# Side-chain replacements in a minibinder against a MADF domain protein

A tryptophan in a loop near the end of the target chain is the landmark of this site, which also spans helical surface and a second loop segment. The target is a MADF domain-containing protein from Macrosiphini aphids, and the binder is a 65-residue minibinder. None of these binders has been made or assayed, so structures and outcomes alike are computed.

Target sequence: MEWSQDKTLQLIESYRLHPVLWNCQLSEYKLREKRHDAWNEIANSLNVEKDEVERKIKNLTSHFARESKRVREEKIANTKSGSGASTYEGKWFAFKSMEFLLDRNKPRTTVNTEHPPNFFVPLWENY

Starting binder sequence: SDEDDDEDDFQDMLNISIYSAQLALADPGIDEEYKRYIRRQLRYFKRLRKLRRKRKKLRKKLKNQ

Modelled complex:
């Protein structure tokens, strides 16, 4: 299947609205039925097969990881040089739409020292 | 195989978490208590990434034998 930019952005927005698929801080994250339902909802809303939706999200996530690496490297370089502010504007059209994956690392105001927040365990570790 | 695909997905999500932490540390306006928390989490993530990469390499070697 060929994914247009518009359909790709629709997929990303639908994925964002189903945090059970990417937010490991949710109690529902560990529930296979809730994740299965979320994938089916996305597939049905886009009129695309579930396996193809999962495949596309996997590819987008891999691409976003590479772009996030570039953004990190540019920000570190600008901080060291002290030369005027330089904003990385990723040339990848989907970057801004995927930025919500970066926000899941932010801690609450009070840090629990008994164990780290479990927000860094990916959805796929237990398959 | 499905196991290799699952490991690649885990590596991608782990890398995103590492880059997010590094970006937060590069922000000059964040609170020092927040920085200490993020540095601790970043050490944990980097250790986990190293172990998962080593495990992936061993699994690939065993498959090729």
């Amino acid at each position: 299947m060929e994914w247009s930019q518009d359909k790709t952005l629709q997929l990303i927005e639908s994925y964002r609205l189903h945090p059970v698929l990417w937010n490991c801080q949710l109690s529902e994250y560990k529930l296979r039925e809730k994740r299965h339902d979320a994938w089916n909802e996305i597939a049905n809303s886009l009129n695309v097969e579930k396996d193809e939706v999962e495949r596309k999200i996997k590819n987008l996530t891999s691409h976003f990881a590479r772009e996030s690496k570039r953004v990190r490297e540019e920000k570190i370089a600008n901080t060291k040089s002290g030369s005027g502010a330089s904003t990385y504007e990723g040339k990848w059209f989907a970057f801004k739409s995927m930025e919500f994956l970066l926000d899941r690392n932010k801690p609450r105001t009070t840090v629990n020292t008994e164990h780290p927040p479990n927000f860094f365990v990916p959805l796929w570790e237990n398959y | 195989s499905d196991e290799d695909d699952d490991e690649d997905d885990f590596q991608d999500m782990l890398n995103i978490s590492i880059y997010s932490a590094q970006l937060a540390l590069a922000d000059p306006g964040i609170d020092e208590e927040y920085k200490r928390y993020i540095r601790r989490q970043l050490r944990y993530f980097k250790r986990l990434r190293k172990l998962r990469r080593k495990r992936k390499k061993l699994r690939k070697k065993l498959k090729n034998q």

At the start, binder helix 1 runs from target Lys58 and Trp124, past Ala65 and Leu102, to Arg72 and Lys75. Helix 2 reaches target Pro107 and Pro117. Each mutant is compared with the parent sequence, meaning the best design up to that point.

## S20R

S20R is predicted to bind more weakly, and the parent sequence is retained. Binder Ser20, in helix 1, sits against target Leu102 and hydrogen bonds to its backbone and to target Asn105. With arginine, the binder has no reliable placement. A long, charged side chain probably cannot reproduce the short-range bonds of a hydroxyl.

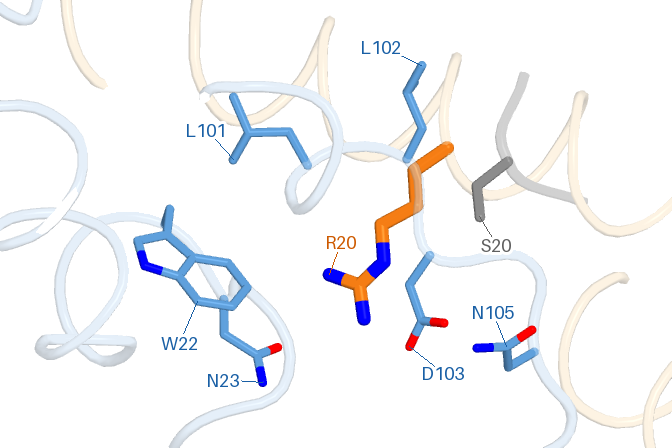
S20R near target Leu101, Leu102 and Asn105, with the old side chain gray, the new one orange and target residues blue. Each close-up shows one of several predicted models, with close polar atoms joined by dashes; the description keeps to bonds found in a majority of the models.

## F10M

The calculation favors F10M, which becomes the parent sequence. At binder position 10, in helix 1, phenylalanine and methionine both rest against target Pro122. A flexible chain may fit this loop more easily than a rigid ring, but the unchanged contact does not explain the gain.

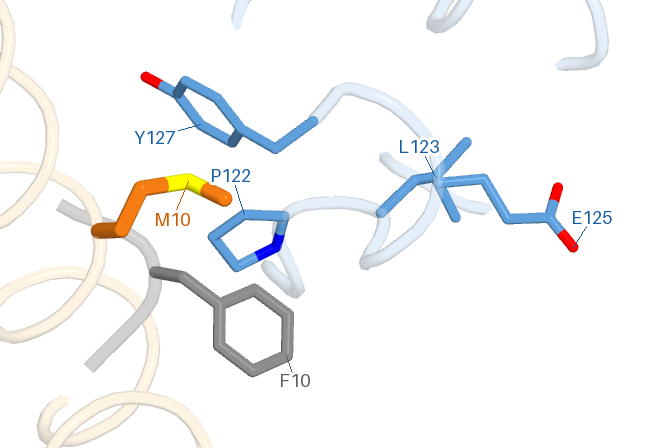
F10M beside target Pro122, Leu123, Glu125 and Tyr127.

## N15E

N15E is a poorer predicted binder and is dropped. Binder Asn15, in helix 1, has no consistent partner on the target, yet the glutamate mutant cannot be positioned with confidence. No direct contact accounts for this.

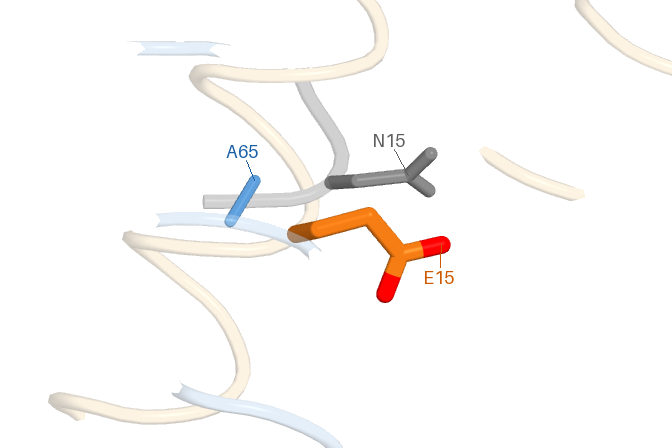
N15E shown with target Ala65.

## M10V

M10V leaves predicted binding about the same, so methionine stays. Binder Met10 lies against target Pro122, whereas the shorter valine only grazes target Pro122 and Trp124. Binder Tyr34 also loses the contact it has with target Pro117 in the parent sequence. Close packing at position 10 appears to be dispensable.

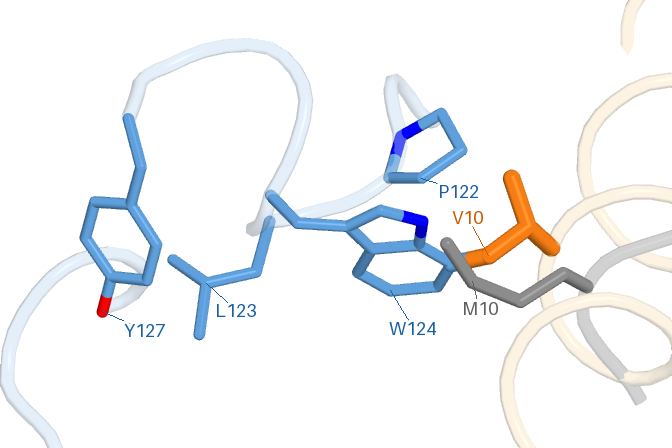
M10V beside target Pro122, Leu123, Trp124 and Tyr127.

## S17V

S17V is predicted to bind more tightly and is carried forward, making the parent sequence F10M/S17V. Binder Ser17, in helix 1, hydrogen bonds to the backbone of target Phe120. Valine gives up that bond and lightly brushes target Arg104 and Asn105.

The binder also shifts: its Met13, Tyr34 and Tyr37 part from target Phe120, Pro117 and Pro116, respectively. These losses offer no obvious reason for a gain, which may come from the new seating as a whole.

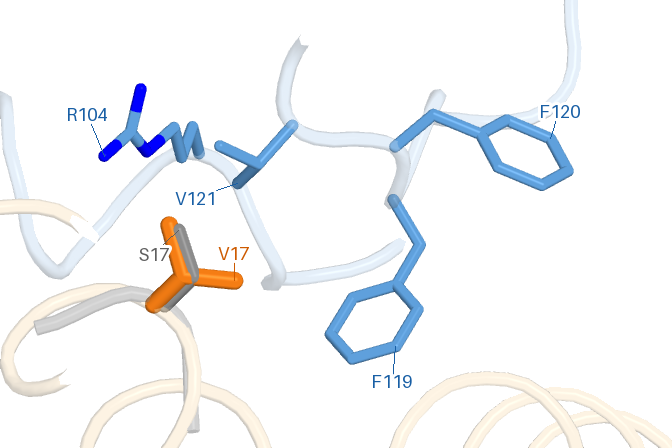
S17V among target Arg104, Phe119, Phe120 and Val121.

## Y19D

Y19D is strongly disfavored by the calculation and is not kept. Binder Tyr19, in helix 1, lies across target Ser68, Lys69 and Arg72, while the mutant has no dependable binding geometry. Aspartate might seem a match for lysine and arginine, but their long side chains also offer surface for a ring to cover. That coverage seems to be worth more here than an opposite charge.

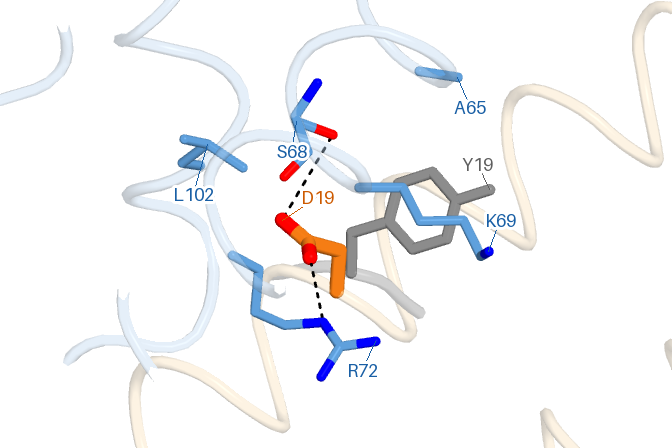
Y19D facing target Ser68, Lys69 and Arg72.

## D12Q

D12Q is a much poorer predicted binder, so aspartate remains. Binder Asp12, in helix 1, fits against target Ser62 and Ala65. Glutamine removes the charge and lengthens the side chain, and the modelled complex becomes uncertain. Beside such small target residues the extra length may be awkward, although the lost charge could matter as much.

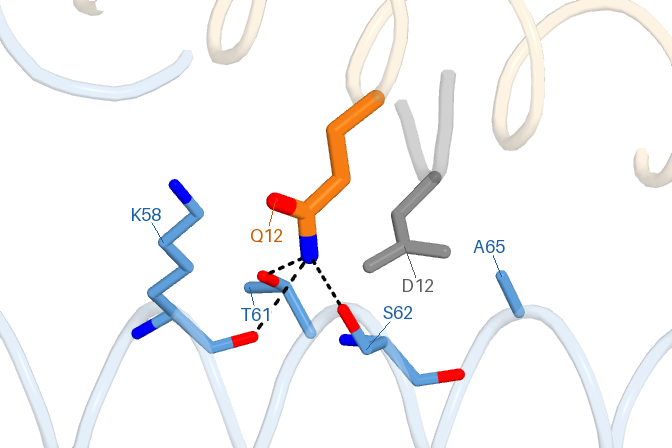
D12Q near target Lys58, Thr61, Ser62 and Ala65.

## S20M

S20M is predicted to bind far more weakly and is discarded. Methionine cannot replace the hydrogen bonds from binder Ser20 to the target's Leu102 backbone and Asn105, and no convincing arrangement emerges for the mutant. A neighboring leucine apparently does not make this a good place for a large hydrophobic group.

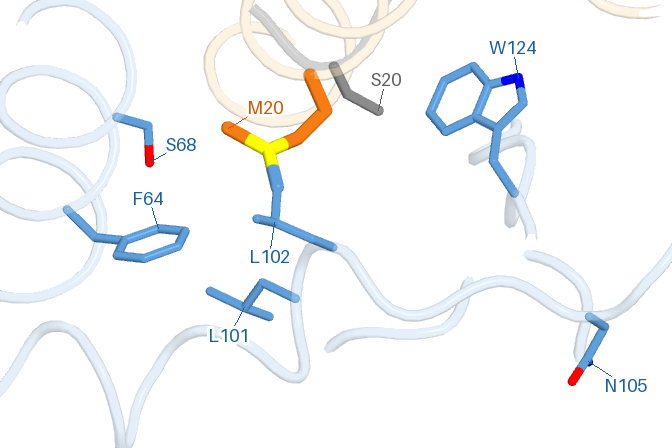
S20M among target Phe64, Leu101, Leu102 and Asn105.

## S20A

The calculation heavily disfavors S20A, and serine stays. Alanine removes only the hydroxyl that bonds to target Leu102 and Asn105, yet the binder's placement becomes unreliable. Bulk cannot explain this result. Loss of serine's hydrogen bonds is the simplest inference that covers arginine, methionine and alanine together.

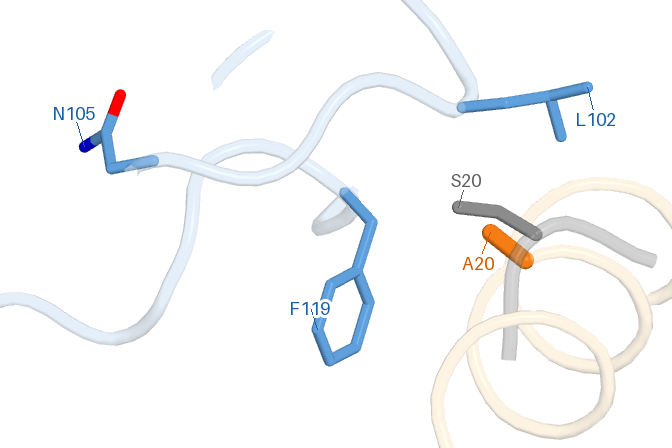
S20A beside target Leu102, Asn105 and Phe119.

## Y34T

With Y34T, predicted binding is much weaker, and the parent sequence stands. Binder Tyr34, in helix 2, leans on target Pro107, whereas the threonine mutant lacks a well-defined position. Aromatic rings often pair well with proline, and threonine may be too short to reach it.

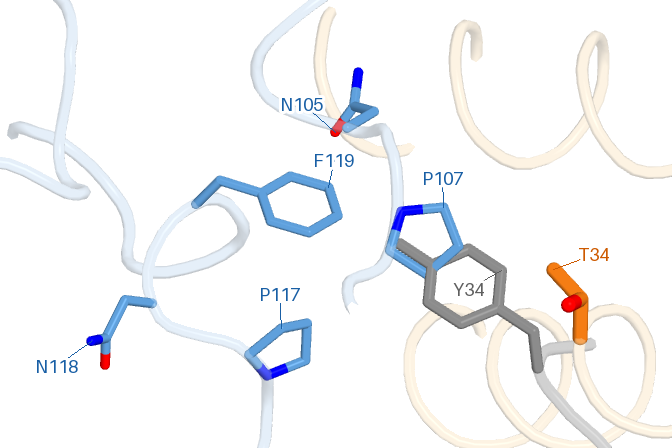
Y34T with target Asn105, Pro107, Pro117 and Phe119.

## A26G

A26G makes a far poorer predicted binder and is set aside. Binder Ala26, late in helix 1, touches target Lys75. With glycine, the calculation cannot confidently seat the binder. Removing the methyl group takes away packing surface and may also loosen the helix, since glycine makes a backbone more flexible.

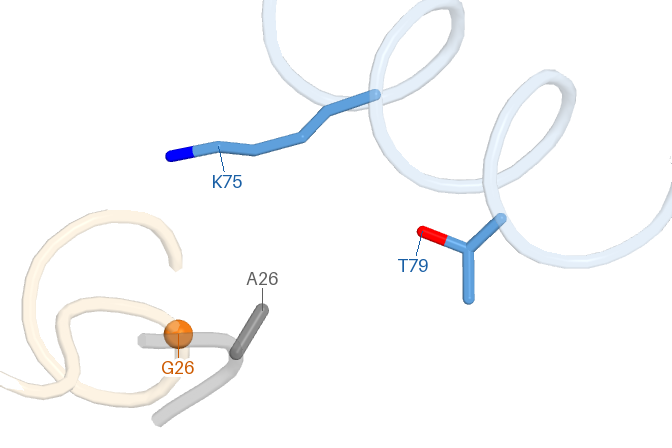
A26G near target Lys75 and Thr79.

## Q22S

Q22S is predicted to bind much more weakly, so glutamine is retained. Binder Gln22, in helix 1, both lies along target Arg72 and hydrogen bonds to it. The mutant's orientation is unresolved. Serine can also form hydrogen bonds, but it probably lacks the reach to engage this arginine.

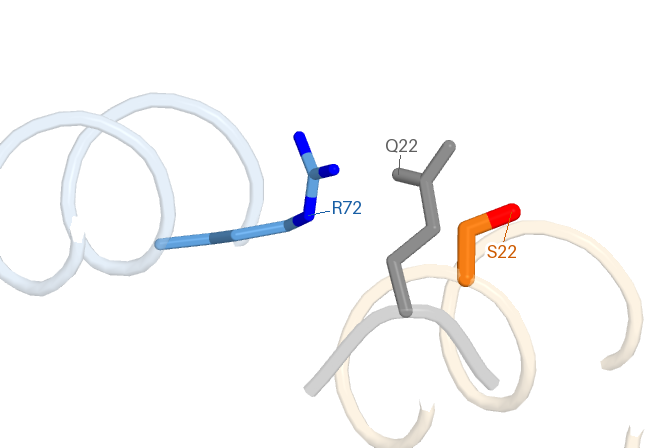
Q22S opposite target Arg72.

## I30G

I30G is disfavored by a wide margin in the calculation and goes no further. Binder Ile30, in the loop between the helices, contacts target Pro107. The glycine mutant yields no trustworthy complex, plausibly because it both removes a hydrophobic contact and makes the connecting loop more mobile.

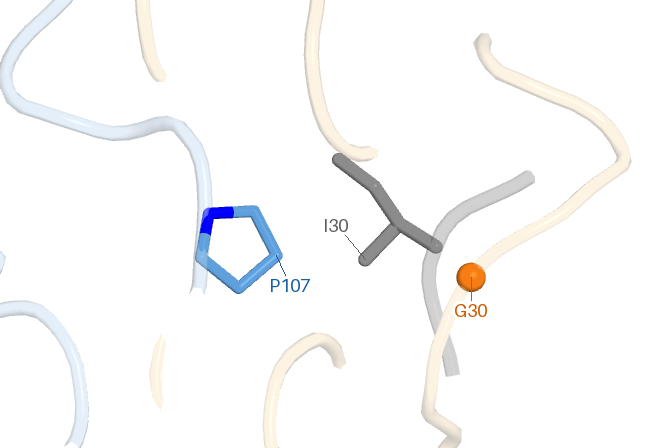
I30G near target Pro107, with the mutant overlaid on the pose of the parent sequence.

## A21V

A21V is predicted to bind more weakly and is not adopted. Binder Ala21, in helix 1, only skims target Asn105, and valine makes fuller contact with it. Added contact is therefore no guarantee of a gain. Valine's lower helix propensity, or its nonpolar bulk beside a polar amide, may be the cost.

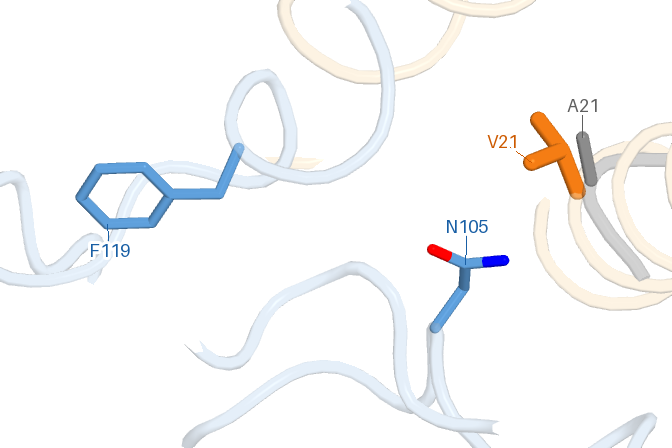
A21V beside target Asn105 and Phe119.

## A24R

The calculation strongly disfavors A24R, leaving alanine in place. Binder Ala24, in helix 1, makes light contact with target Asn105, and the arginine mutant cannot be placed reliably. There may be little room for a long, charged side chain where the helix passes this target loop.

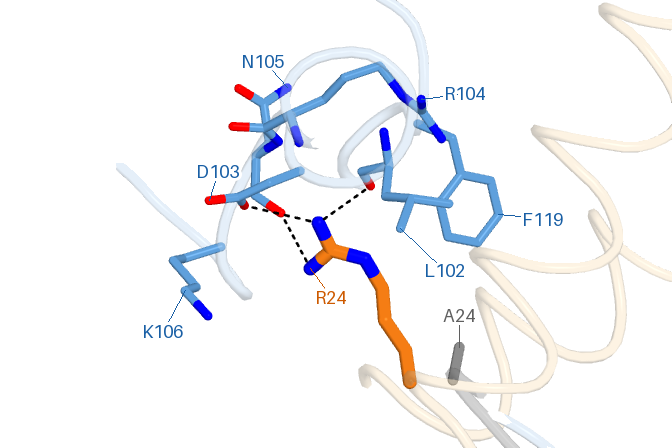
A24R alongside target Leu102, Asp103, Arg104, Asn105 and Lys106.

## L23Q

L23Q is a much poorer predicted binder and is rejected. Binder Leu23, in helix 1, nestles among target Val71, Arg72, Lys75 and Leu102. With glutamine, the binding mode is uncertain. The target's valine and leucine, with the carbon chains of its basic residues, likely form a hydrophobic patch that suits an amide poorly.

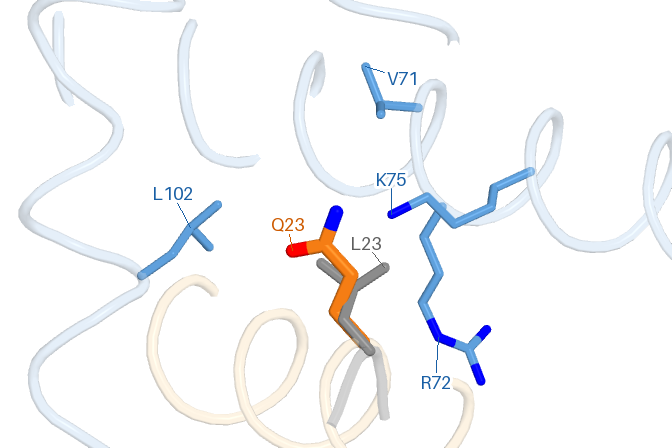
L23Q among target Val71, Arg72, Lys75 and Leu102.

## D9N

D9N is a better predicted binder, and the parent sequence becomes D9N/F10M/S17V. At binder position 9, in helix 1, both aspartate and asparagine lie against target Lys58. Elsewhere, binder Phe45 in helix 2 gains contact with target Trp124. Binder Asp9 forms no salt bridge with the lysine, so its charge may be cheap to give up. The new aromatic contact could contribute to the gain.

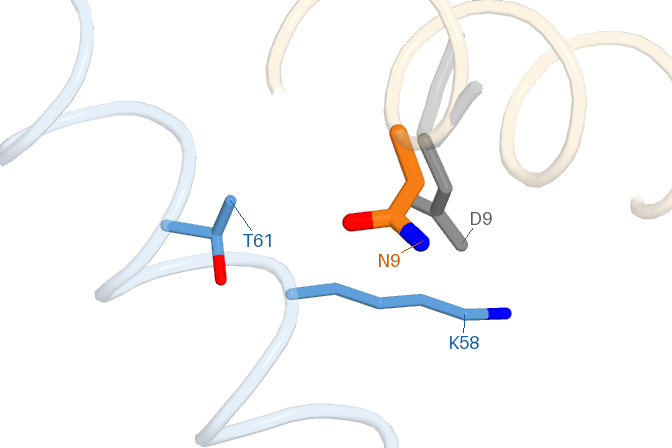
D9N next to target Lys58 and Thr61.

## D12L

D12L is predicted to bind far more weakly and is not carried forward. Binder Asp12 contacts target Ser62 and Ala65, whereas leucine meets target Thr61 and Ser62, and the binder moves. Its Tyr19 gains contact with target Ala65, but its Asp6 loses a salt bridge to target Lys58. Binder Asn9 and Met13 also separate from target Lys58 and Thr61, respectively. Like glutamine, leucine is larger than aspartate and uncharged, so either property could be responsible.

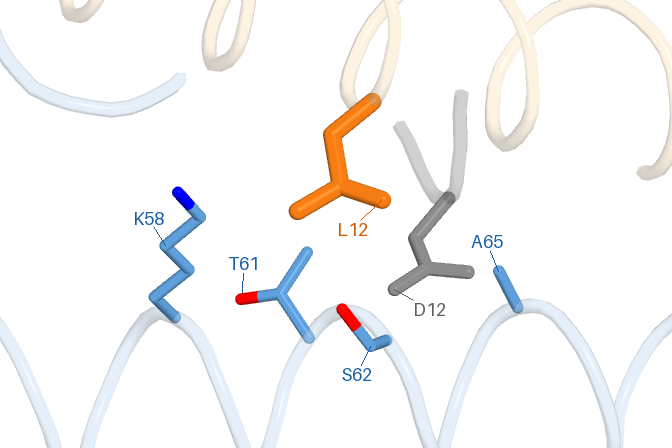
D12L near target Lys58, Thr61, Ser62 and Ala65.

## L23I

L23I is predicted to bind about as tightly as the parent sequence, which keeps leucine. Isoleucine preserves the contacts with target Val71, Arg72 and Leu102, but not Lys75. The backbone of binder Ala26 gains a hydrogen bond to target Thr79, while binder Phe45 loses target Trp124. Set beside L23Q, this suggests that hydrophobic character matters more here than exact branching.

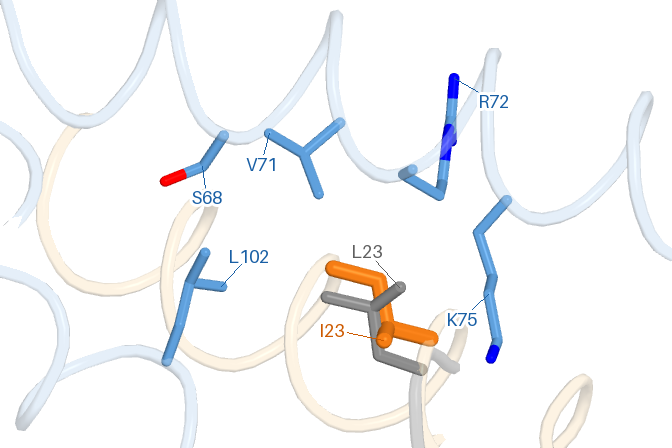
L23I among target Ser68, Val71, Arg72, Lys75 and Leu102.

## D9N/F10M/S17V

The best design overall is D9N/F10M/S17V, a far better predicted binder than the starting sequence, with a confidently modelled interface.

Final binder sequence: SDEDDDEDNMQDMLNIVIYSAQLALADPGIDEEYKRYIRRQLRYFKRLRKLRRKRKKLRKKLKNQ

In this complex, binder Met10 and Leu14 from helix 1 join Phe45, Leu48 and Arg52 from helix 2 around target Trp124. Binder Tyr44 hydrogen bonds to target Glu125, and binder Val17 rests against target Arg104.

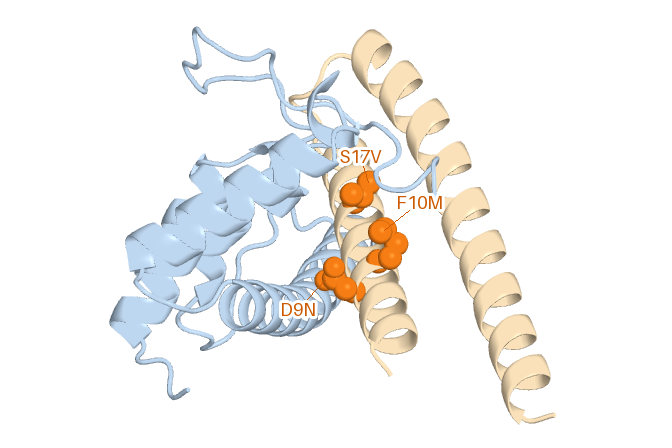
The whole D9N/F10M/S17V complex, with the target pale blue, the binder pale orange and the side chains that differ from the start as orange spheres.

## What this target wants from a binder

The predictions favor a binder whose first helix matches nonpolar and polar parts of the site in turn. They prefer tyrosine at position 19 across target Ser68, Lys69 and Arg72, glutamine at 22 to reach target Arg72, and leucine or isoleucine at 23 against target Val71 and Leu102. Among these, serine at 20 bonds to the target's Leu102 backbone and Asn105, and none of its tested replacements can stand in for it. Aspartate is preferred at binder position 12, and alanine at 21, 24 and 26. Beyond that helix, binder Ile30 and Tyr34 are both favored over the smaller residues tried.

The predicted gains come from neutral asparagine at binder position 9, methionine at 10 (where valine does about as well) and valine at 17. Binder Met13, Ile16 and most of the cluster around target Trp124 also form the modelled interface, but their preferences are untested.

The calculations argue against adding bulk at binder positions 12, 20, 21 or 24, removing the hydroxyl at 20, and trimming the side chains at 22, 26, 30 or 34. They also disfavor glutamate at 15, aspartate at 19 and a polar amide at 23.